# Reading a minibinder interface, swap by swap

The target was the abasic site processing protein from *Alicyclobacillus*.

Target sequence: MCGRFAITESWTEILKYYGIVESNYAFPSKYNIAPSTLIPGIITGTKGERRVGPFRWGLEPRAWNSAGPKPINARSEGLRQNRVFRNLVERRRALIPATGYFEWRKNDKQPFYIRVKSRPIFSFAGFYDTWVNDNGEKVNTCTIITVAPGSNIRLKSIHNRMPAILRGHQDERFWLDRSVTNIDDLLPIIEPFPEDDMIWFPVSKIVGNVINDSPECVQRIDR

Starting minibinder sequence: NLRKLTKKEEREVEDLLAALDIAKYVLGEKLEMRAEGGTPEIERFIAVLRKKIKRLERKIEKIQN

Co-folded model of the target and the binder:
Amino acid sequence: MCGRFAITESWTEILKYYGIVESNYAFPSKYNIAPSTLIPGIITGTKGERRVGPFRWGLEPRAWNSAGPKPINARSEGLRQNRVFRNLVERRRALIPATGYFEWRKNDKQPFYIRVKSRPIFSFAGFYDTWVNDNGEKVNTCTIITVAPGSNIRLKSIHNRMPAILRGHQDERFWLDRSVTNIDDLLPIIEPFPEDDMIWFPVSKIVGNVINDSPECVQRIDR
Amino acid sequence: NLRKLTKKEEREVEDLLAALDIAKYVLGEKLEMRAEGGTPEIERFIAVLRKKIKRLERKIEKIQN
């Protein structure tokens, strides 16, 4: 389960990465982002414009009774068969900005901070739902797609799932292209990100507690 | 005996099937966690999910019959 990440770059740098010149929405640098919190999502608006705004991490689709669980991840392998996930992937895709994510090695529960080596900012591939509940309140929620590690043997030794990380701006544009509505065209761009362009290191176990939100959470400790 | 559903009934069944899909997905995730090391909290969550799935299945069956 990919359930923790960070956005340590300034919001100005995040907006610059996505080419967003004006926004009333801002997100502070955070070192330990947890499920059920508000996170930034980039989507394409109905007029084709790129928009950024808050989404609660934990998908709550319109059909879902509020009493049930809210998946924070959706496995790429199941997207075609799940009625809810398929519809949302085909119609309501989002980019989730990140600077790195955390995984706990299964053997000893050692947390690792994992980043893309070639760039400080990258996007998770995700999708969202937005609807108005019976109280007239807007419900904006999202989930992050995960993939099997594939040929990433070293990352597989830490954890058997990876978030779907888009390879660069070309794939980010494609993911946000509302004219692409066939899941078979989308699945090829969410394959596992190559570990040769990733770097990871152990970090303090303080990141385990969601209350800890400091630069120490992303500092390597194997020195 | 299959019966023809009204448009309202068809929409209700589709919503229930969607909820069922999500509940089964989450159950699968929890069963994998249990196989790696179960806790009382995981077992309680699984039990709650299984009850919710059964309730959804019964609701669908009643509408279709």

Every structure and binding outcome here was predicted by computation, and none was measured.

## 1. Glu32 and Phe45

The first candidate put tyrosine in place of binder Glu32 and methionine in place of Phe45. Glu32 had formed a salt bridge with target Arg75, while Phe45 rested against target Pro69.

With these swaps made, recognition of the target was predicted to deteriorate relative to the parent, meaning the best design so far. No reliable bound arrangement emerged, and both swaps were dropped. Losing the charge pair may have hurt, but the two effects could not be separated.

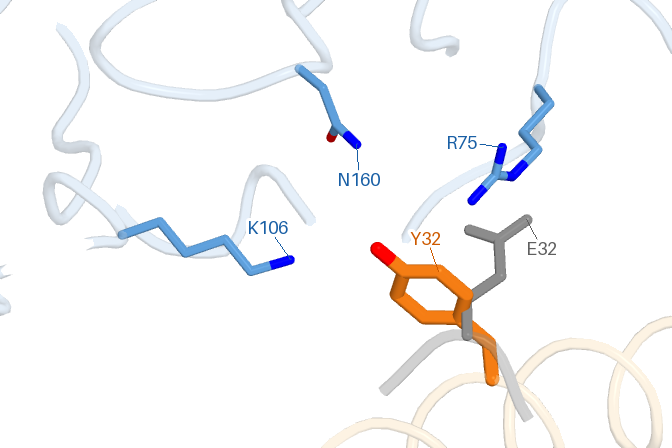
Tyrosine in place of Glu32, with the old side chain gray, the new one orange, and target Arg75, Lys106 and Asn160 blue. Only one of the repeated predictions is pictured each time, with dashes for its possible hydrogen bonds; the text follows the consensus of the predictions, so the two can differ.

## 2. Arg11 and Ala18

Next came glutamate in place of binder Arg11 and glycine in place of Ala18. Arg11 had no lasting contact with the target, and Ala18 only grazed target Ala63 and Val84.

In the predictions, this pair outperformed the parent, and both swaps were carried forward. Glu11 found no steady partner, Gly18 just brushed target Val84, and binder Ile22 lost its contact with target Trp64. These contacts did not explain the gain.

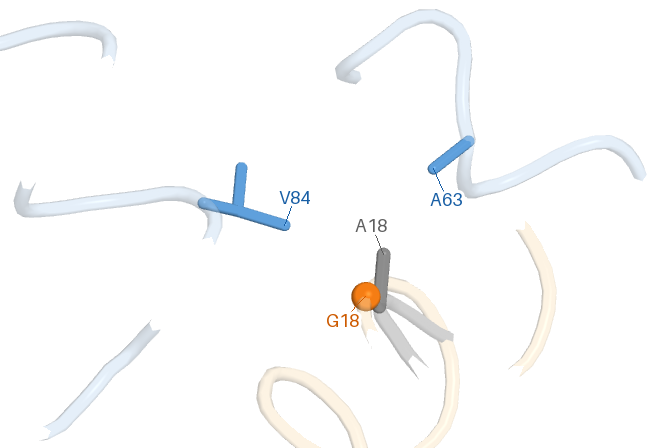
Glycine in place of Ala18, beside target Ala63 and Val84.

## 3. Lys8

Alanine went in place of Lys8, a residue on the binder's first helix with no steady partner on the target.

The swap was predicted to be affinity-neutral and was not kept. Binder Ile22 regained target Trp64, but Ala8 stayed out of the interface, probably why its side chain mattered little.

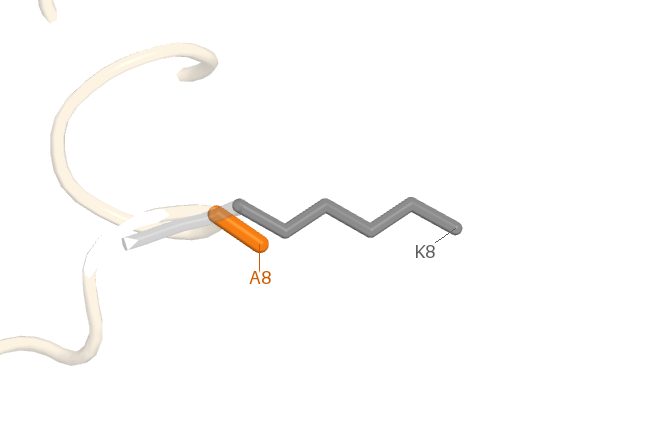
Alanine in place of Lys8, with no target residue close enough to draw.

## 4. Phe45

This candidate carried aspartate in place of Phe45, which lay against target Pro69 from the binder's second helix.

Given this swap, the model expected improved binding, and the candidate became the parent. Asp45 still met target Pro69, so that contact needed no aromatic ring. New contacts joined binder Asp15 to target Arg62, binder Ala19 to target Ala63, and binder Ile22 to target Pro61. Meanwhile, binder Tyr25 lost its hydrogen bond to the backbone of target Asn73 and its packing against target Arg75. The smaller side chain may have let the first helix settle closer to the target loop around Arg62.

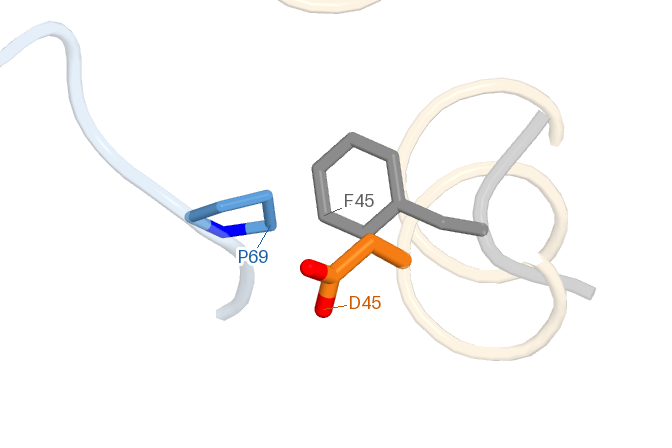
Aspartate in place of Phe45, beside target Pro69.

## 5. Leu2

Asparagine went in place of Leu2, in a loop at the binder's start that made no sustained target contact.

With this swap made, predicted recognition continued essentially unaltered, and the parent stayed. Asn2 did not engage the target either, so the added polarity apparently had nothing to act on.

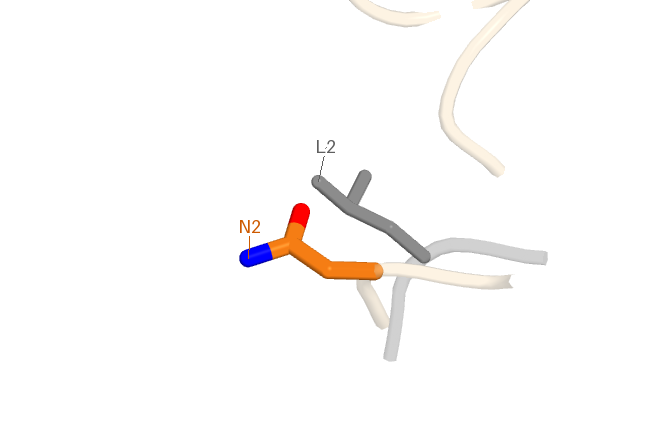
Asparagine in place of Leu2, with no target residue in drawing range.

## 6. Arg50

Lysine took the place of Arg50, which sat on the binder's second helix without a regular target partner.

The candidate roughly matched the parent in predicted binding and was set aside. Lys50 preserved the positive charge and remained outside the interface. Binder Asp21 lost its hydrogen bond to the backbone of target Arg83, seemingly at little cost.

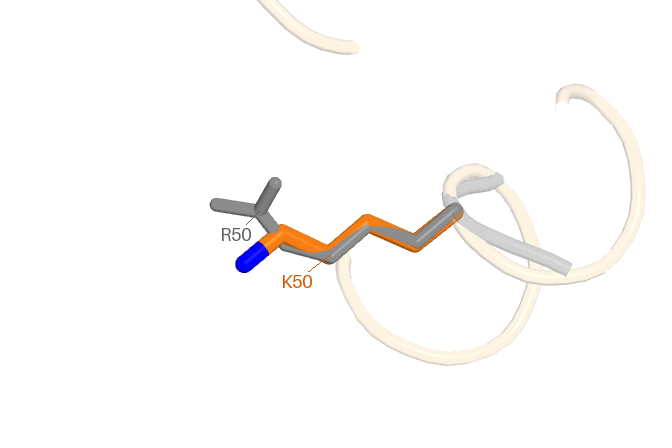
Lysine in place of Arg50, with no target residue near enough to show.

## 7. Tyr25 and Lys30

Tryptophan went in place of both Tyr25 and Lys30 on the binder's first helix. Tyr25 had nestled against target Pro71 and Phe85 and hydrogen-bonded to the backbone of target Arg75. Lys30 had leaned on target Pro69.

The prediction classed the pair as strongly affinity-reducing, and neither was kept. Trp25 lay against target Arg75 without the hydrogen bond, and Trp30 only skimmed target Met1. The binder shifted, its Asp15 leaving target Arg62 for target Arg83 and Val84. The bulky rings probably fitted the earlier arrangement poorly, though this candidate could not apportion the blame.

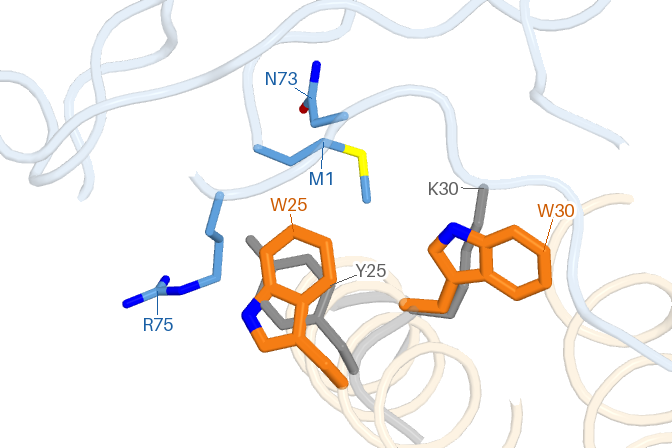
An overlay showing tryptophan in place of Tyr25 and Lys30, with target Met1, Asn73 and Arg75.

## 8. Glu32 and Glu36

Here tryptophan stood in place of both binder Glu32 and Glu36, which had formed salt bridges with target Arg75 and Lys106, respectively.

Given these swaps, the model expected greatly diminished binding, so the parent stayed. The binder sat differently, with Trp32 against target Lys106 and Trp36 meeting target Lys109 through packing and a backbone hydrogen bond. Neutral rings can lie along a lysine, but here that apparently could not replace the charge pairing.

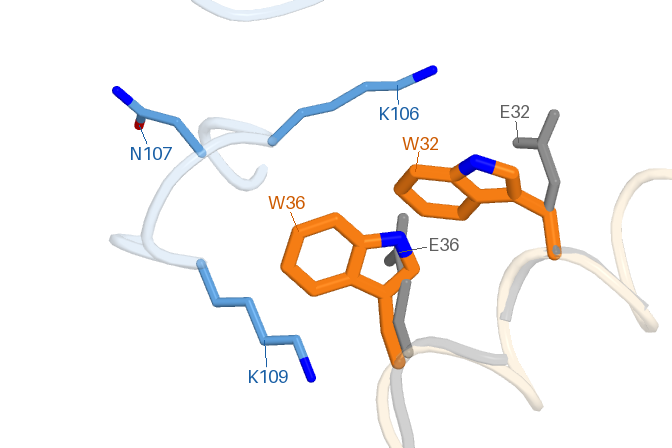
An overlay showing tryptophan in place of Glu32 and Glu36, with target Lys106, Asn107 and Lys109.

## 9. Glu29

Lysine went in place of binder Glu29, another salt-bridge partner of target Arg75.

With this swap made, recognition was predicted to deteriorate sharply, and it was discarded. The model could not place the binder with confidence. Reversing the charge likely turned attraction to the arginine into repulsion.

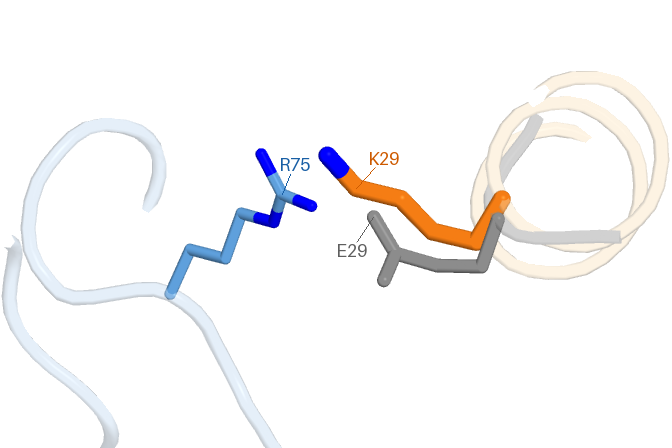
An overlay showing lysine in place of Glu29, with target Arg75.

## 10. Glu29 and Leu49

This candidate had tryptophan in place of binder Glu29 and phenylalanine in place of Leu49. Glu29 had paired with target Arg75, and Leu49, on the second helix, had touched target Trp64 and Pro69.

The pair underperformed the parent by a wide predicted margin and was dropped. Neither new ring held a steady contact, and the binder shifted, its Ala19 losing target Ala63 and Trp64. The lost negative charge at position 29 was a plausible cause, as in the previous candidate, though extra bulk at either site may have contributed.

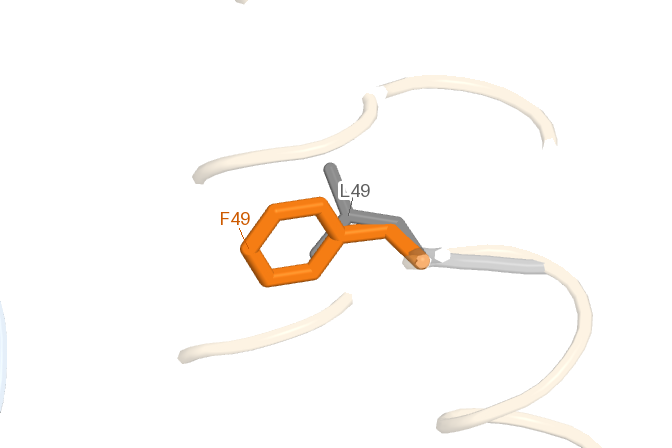
An overlay showing phenylalanine in place of Leu49, with no target residue close enough to draw.

## 11. Leu17

Lysine went in place of Leu17, which rested on target Arg83 from the binder's first helix.

The swap was predicted to be affinity-enhancing and joined the parent. Lys17 hardly reached target Arg83, and binder Asp21 lost its hydrogen bond to that residue's backbone. However, binder Leu16 gained contact with target Ala63, and binder Glu29 now packed against target Arg75. The benefit may have come from these adjustments, since the lysine itself made so little contact.

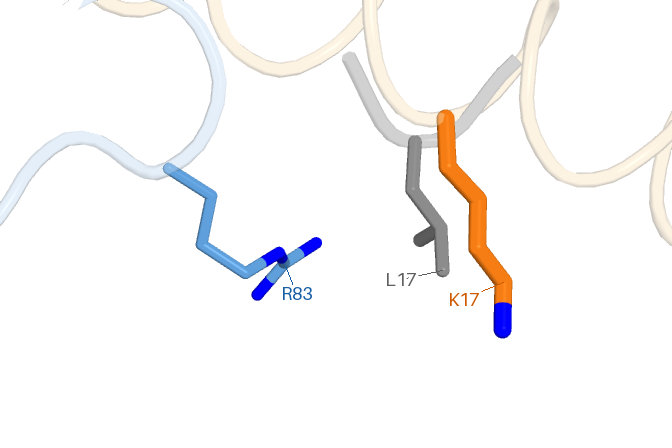
Lysine in place of Leu17, beside target Arg83.

## 12. Tyr25

Tryptophan in place of binder Tyr25 now appeared alone. The tyrosine had still been touching target Pro71 and Phe85 and hydrogen-bonding to the backbone of target Arg75.

Given this swap, the model expected much weaker binding, and the parent stayed. Trp25 traded those interactions for packing on target Arg75, while binder Asp15, Leu16 and Ala19 lost their contacts with target Arg62 or Ala63. Tyrosine's smaller ring and hydroxyl probably suited this spot better. The swap could also account for much of candidate 7's loss.

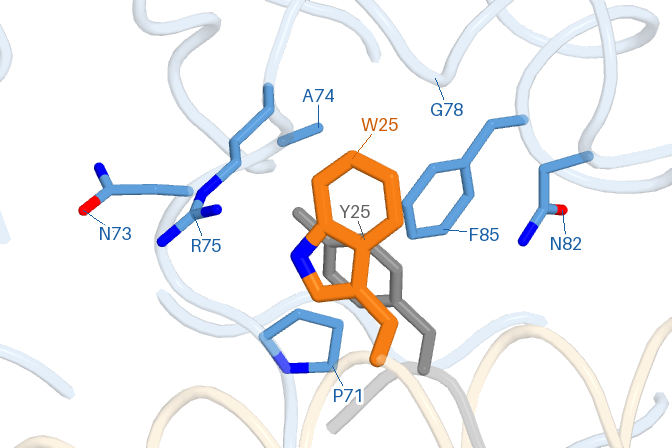
Tryptophan in place of Tyr25, among target residues including Pro71, Asn73, Arg75 and Phe85.

## 13. Met33

Glutamate went in place of binder Met33, a first-helix residue lying against target Met1.

With this swap made, predicted recognition stayed about level, and the parent was retained. Glu33 only brushed target Met1, suggesting that the greasy contact between the methionines had contributed little.

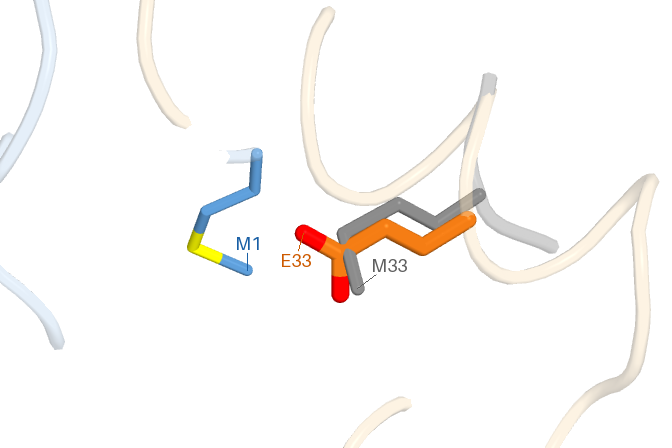
Glutamate in place of Met33, beside target Met1.

## 14. Asp15

This candidate put glutamate in place of binder Asp15, which sat against target Arg62.

It fell far short of the parent in predicted binding and was not kept. Glu15 met target Ala63 instead, and binder Leu16 lost its contact with that alanine. The charge was unchanged, so the extra methylene group likely upset the fit against this loop.

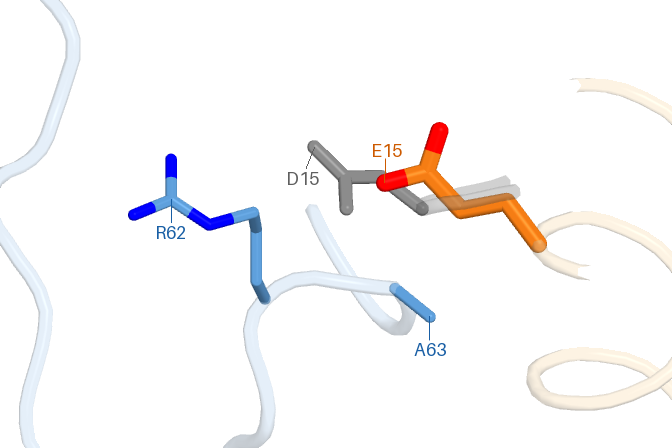
Glutamate in place of Asp15, beside target Arg62 and Ala63.

## 15. Met33

Threonine went in place of binder Met33, the neighbor of target Met1.

The prediction classed it as affinity-neutral, leaving the parent unchanged. The shorter Thr33 made no lasting target contact, again suggesting that this packing was dispensable.

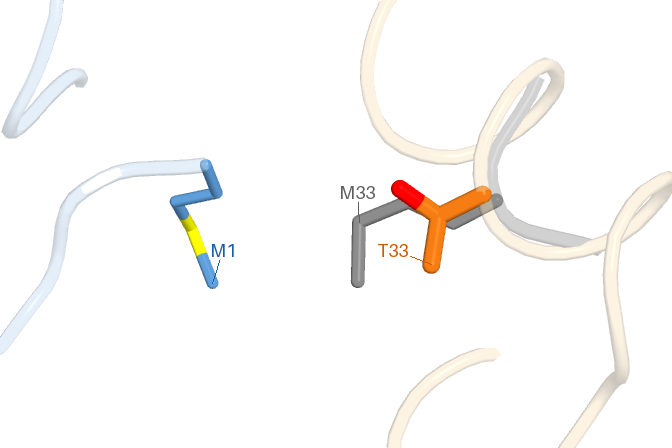
Threonine in place of Met33, with target Met1.

## 16. Glu36

Glutamine went in place of binder Glu36, the salt-bridge partner of target Lys106.

Given this swap, the model expected essentially unaltered binding, and the parent stayed. Gln36 only grazed the lysine, so that salt bridge seemed to be worth little. Candidate 8's loss therefore more likely came from changing Glu32 or from the tryptophans' bulk.

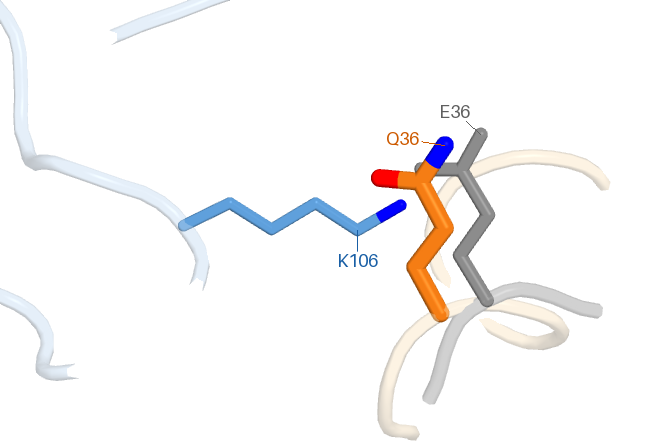
Glutamine in place of Glu36, beside target Lys106.

## What the target wanted

Candidate 11 was the best design overall, with far better predicted binding than the start. It carried glutamate in place of Arg11, lysine in place of Leu17, glycine in place of Ala18 and aspartate in place of Phe45.

Final sequence: NLRKLTKKEEEEVEDLKGALDIAKYVLGEKLEMRAEGGTPEIERDIAVLRKKIKRLERKIEKIQN

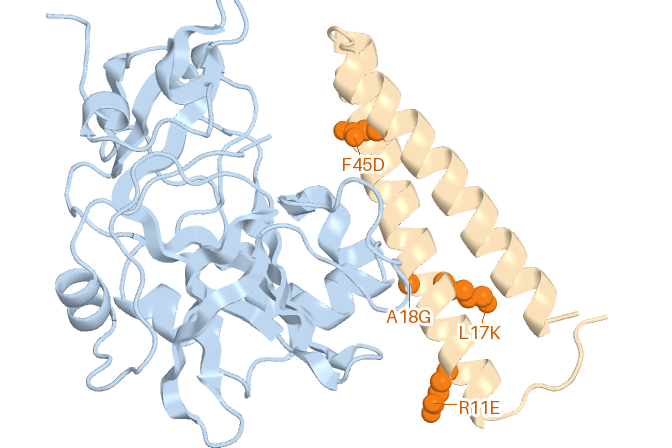
The whole final complex, with the target pale blue, the binder pale orange and the side chains that differ from the start as orange spheres.

In this confidently predicted complex, the binder's first helix carried most of the interface. Its nonpolar Ala19, Ile22, Ala23 and Val26, none of them varied, covered a target surface including Trp64, Pro69, Pro71, Val84 and Phe85. Binder Asp21 paired with target Arg83. From the second helix, Asp45 and Leu49 met target Pro69, while binder Lys52 hydrogen-bonded to the backbone of target Trp64 and Ala67.

On the binder, the predictions favored tyrosine over tryptophan at 25, the shorter aspartate over glutamate at 15, and a negative charge facing target Arg75 at 29 and probably 32. They also preferred aspartate at 45 and lysine at 17 to the original hydrophobic residues, and favored Glu11 with Gly18 as a pair. Positions 2, 8, 33 and 50 tolerated the swaps tried, and 36 accepted glutamine. What they disfavored most was reversing the charge at 29, lengthening the side chain at 15, or crowding the first helix's binding face with tryptophan.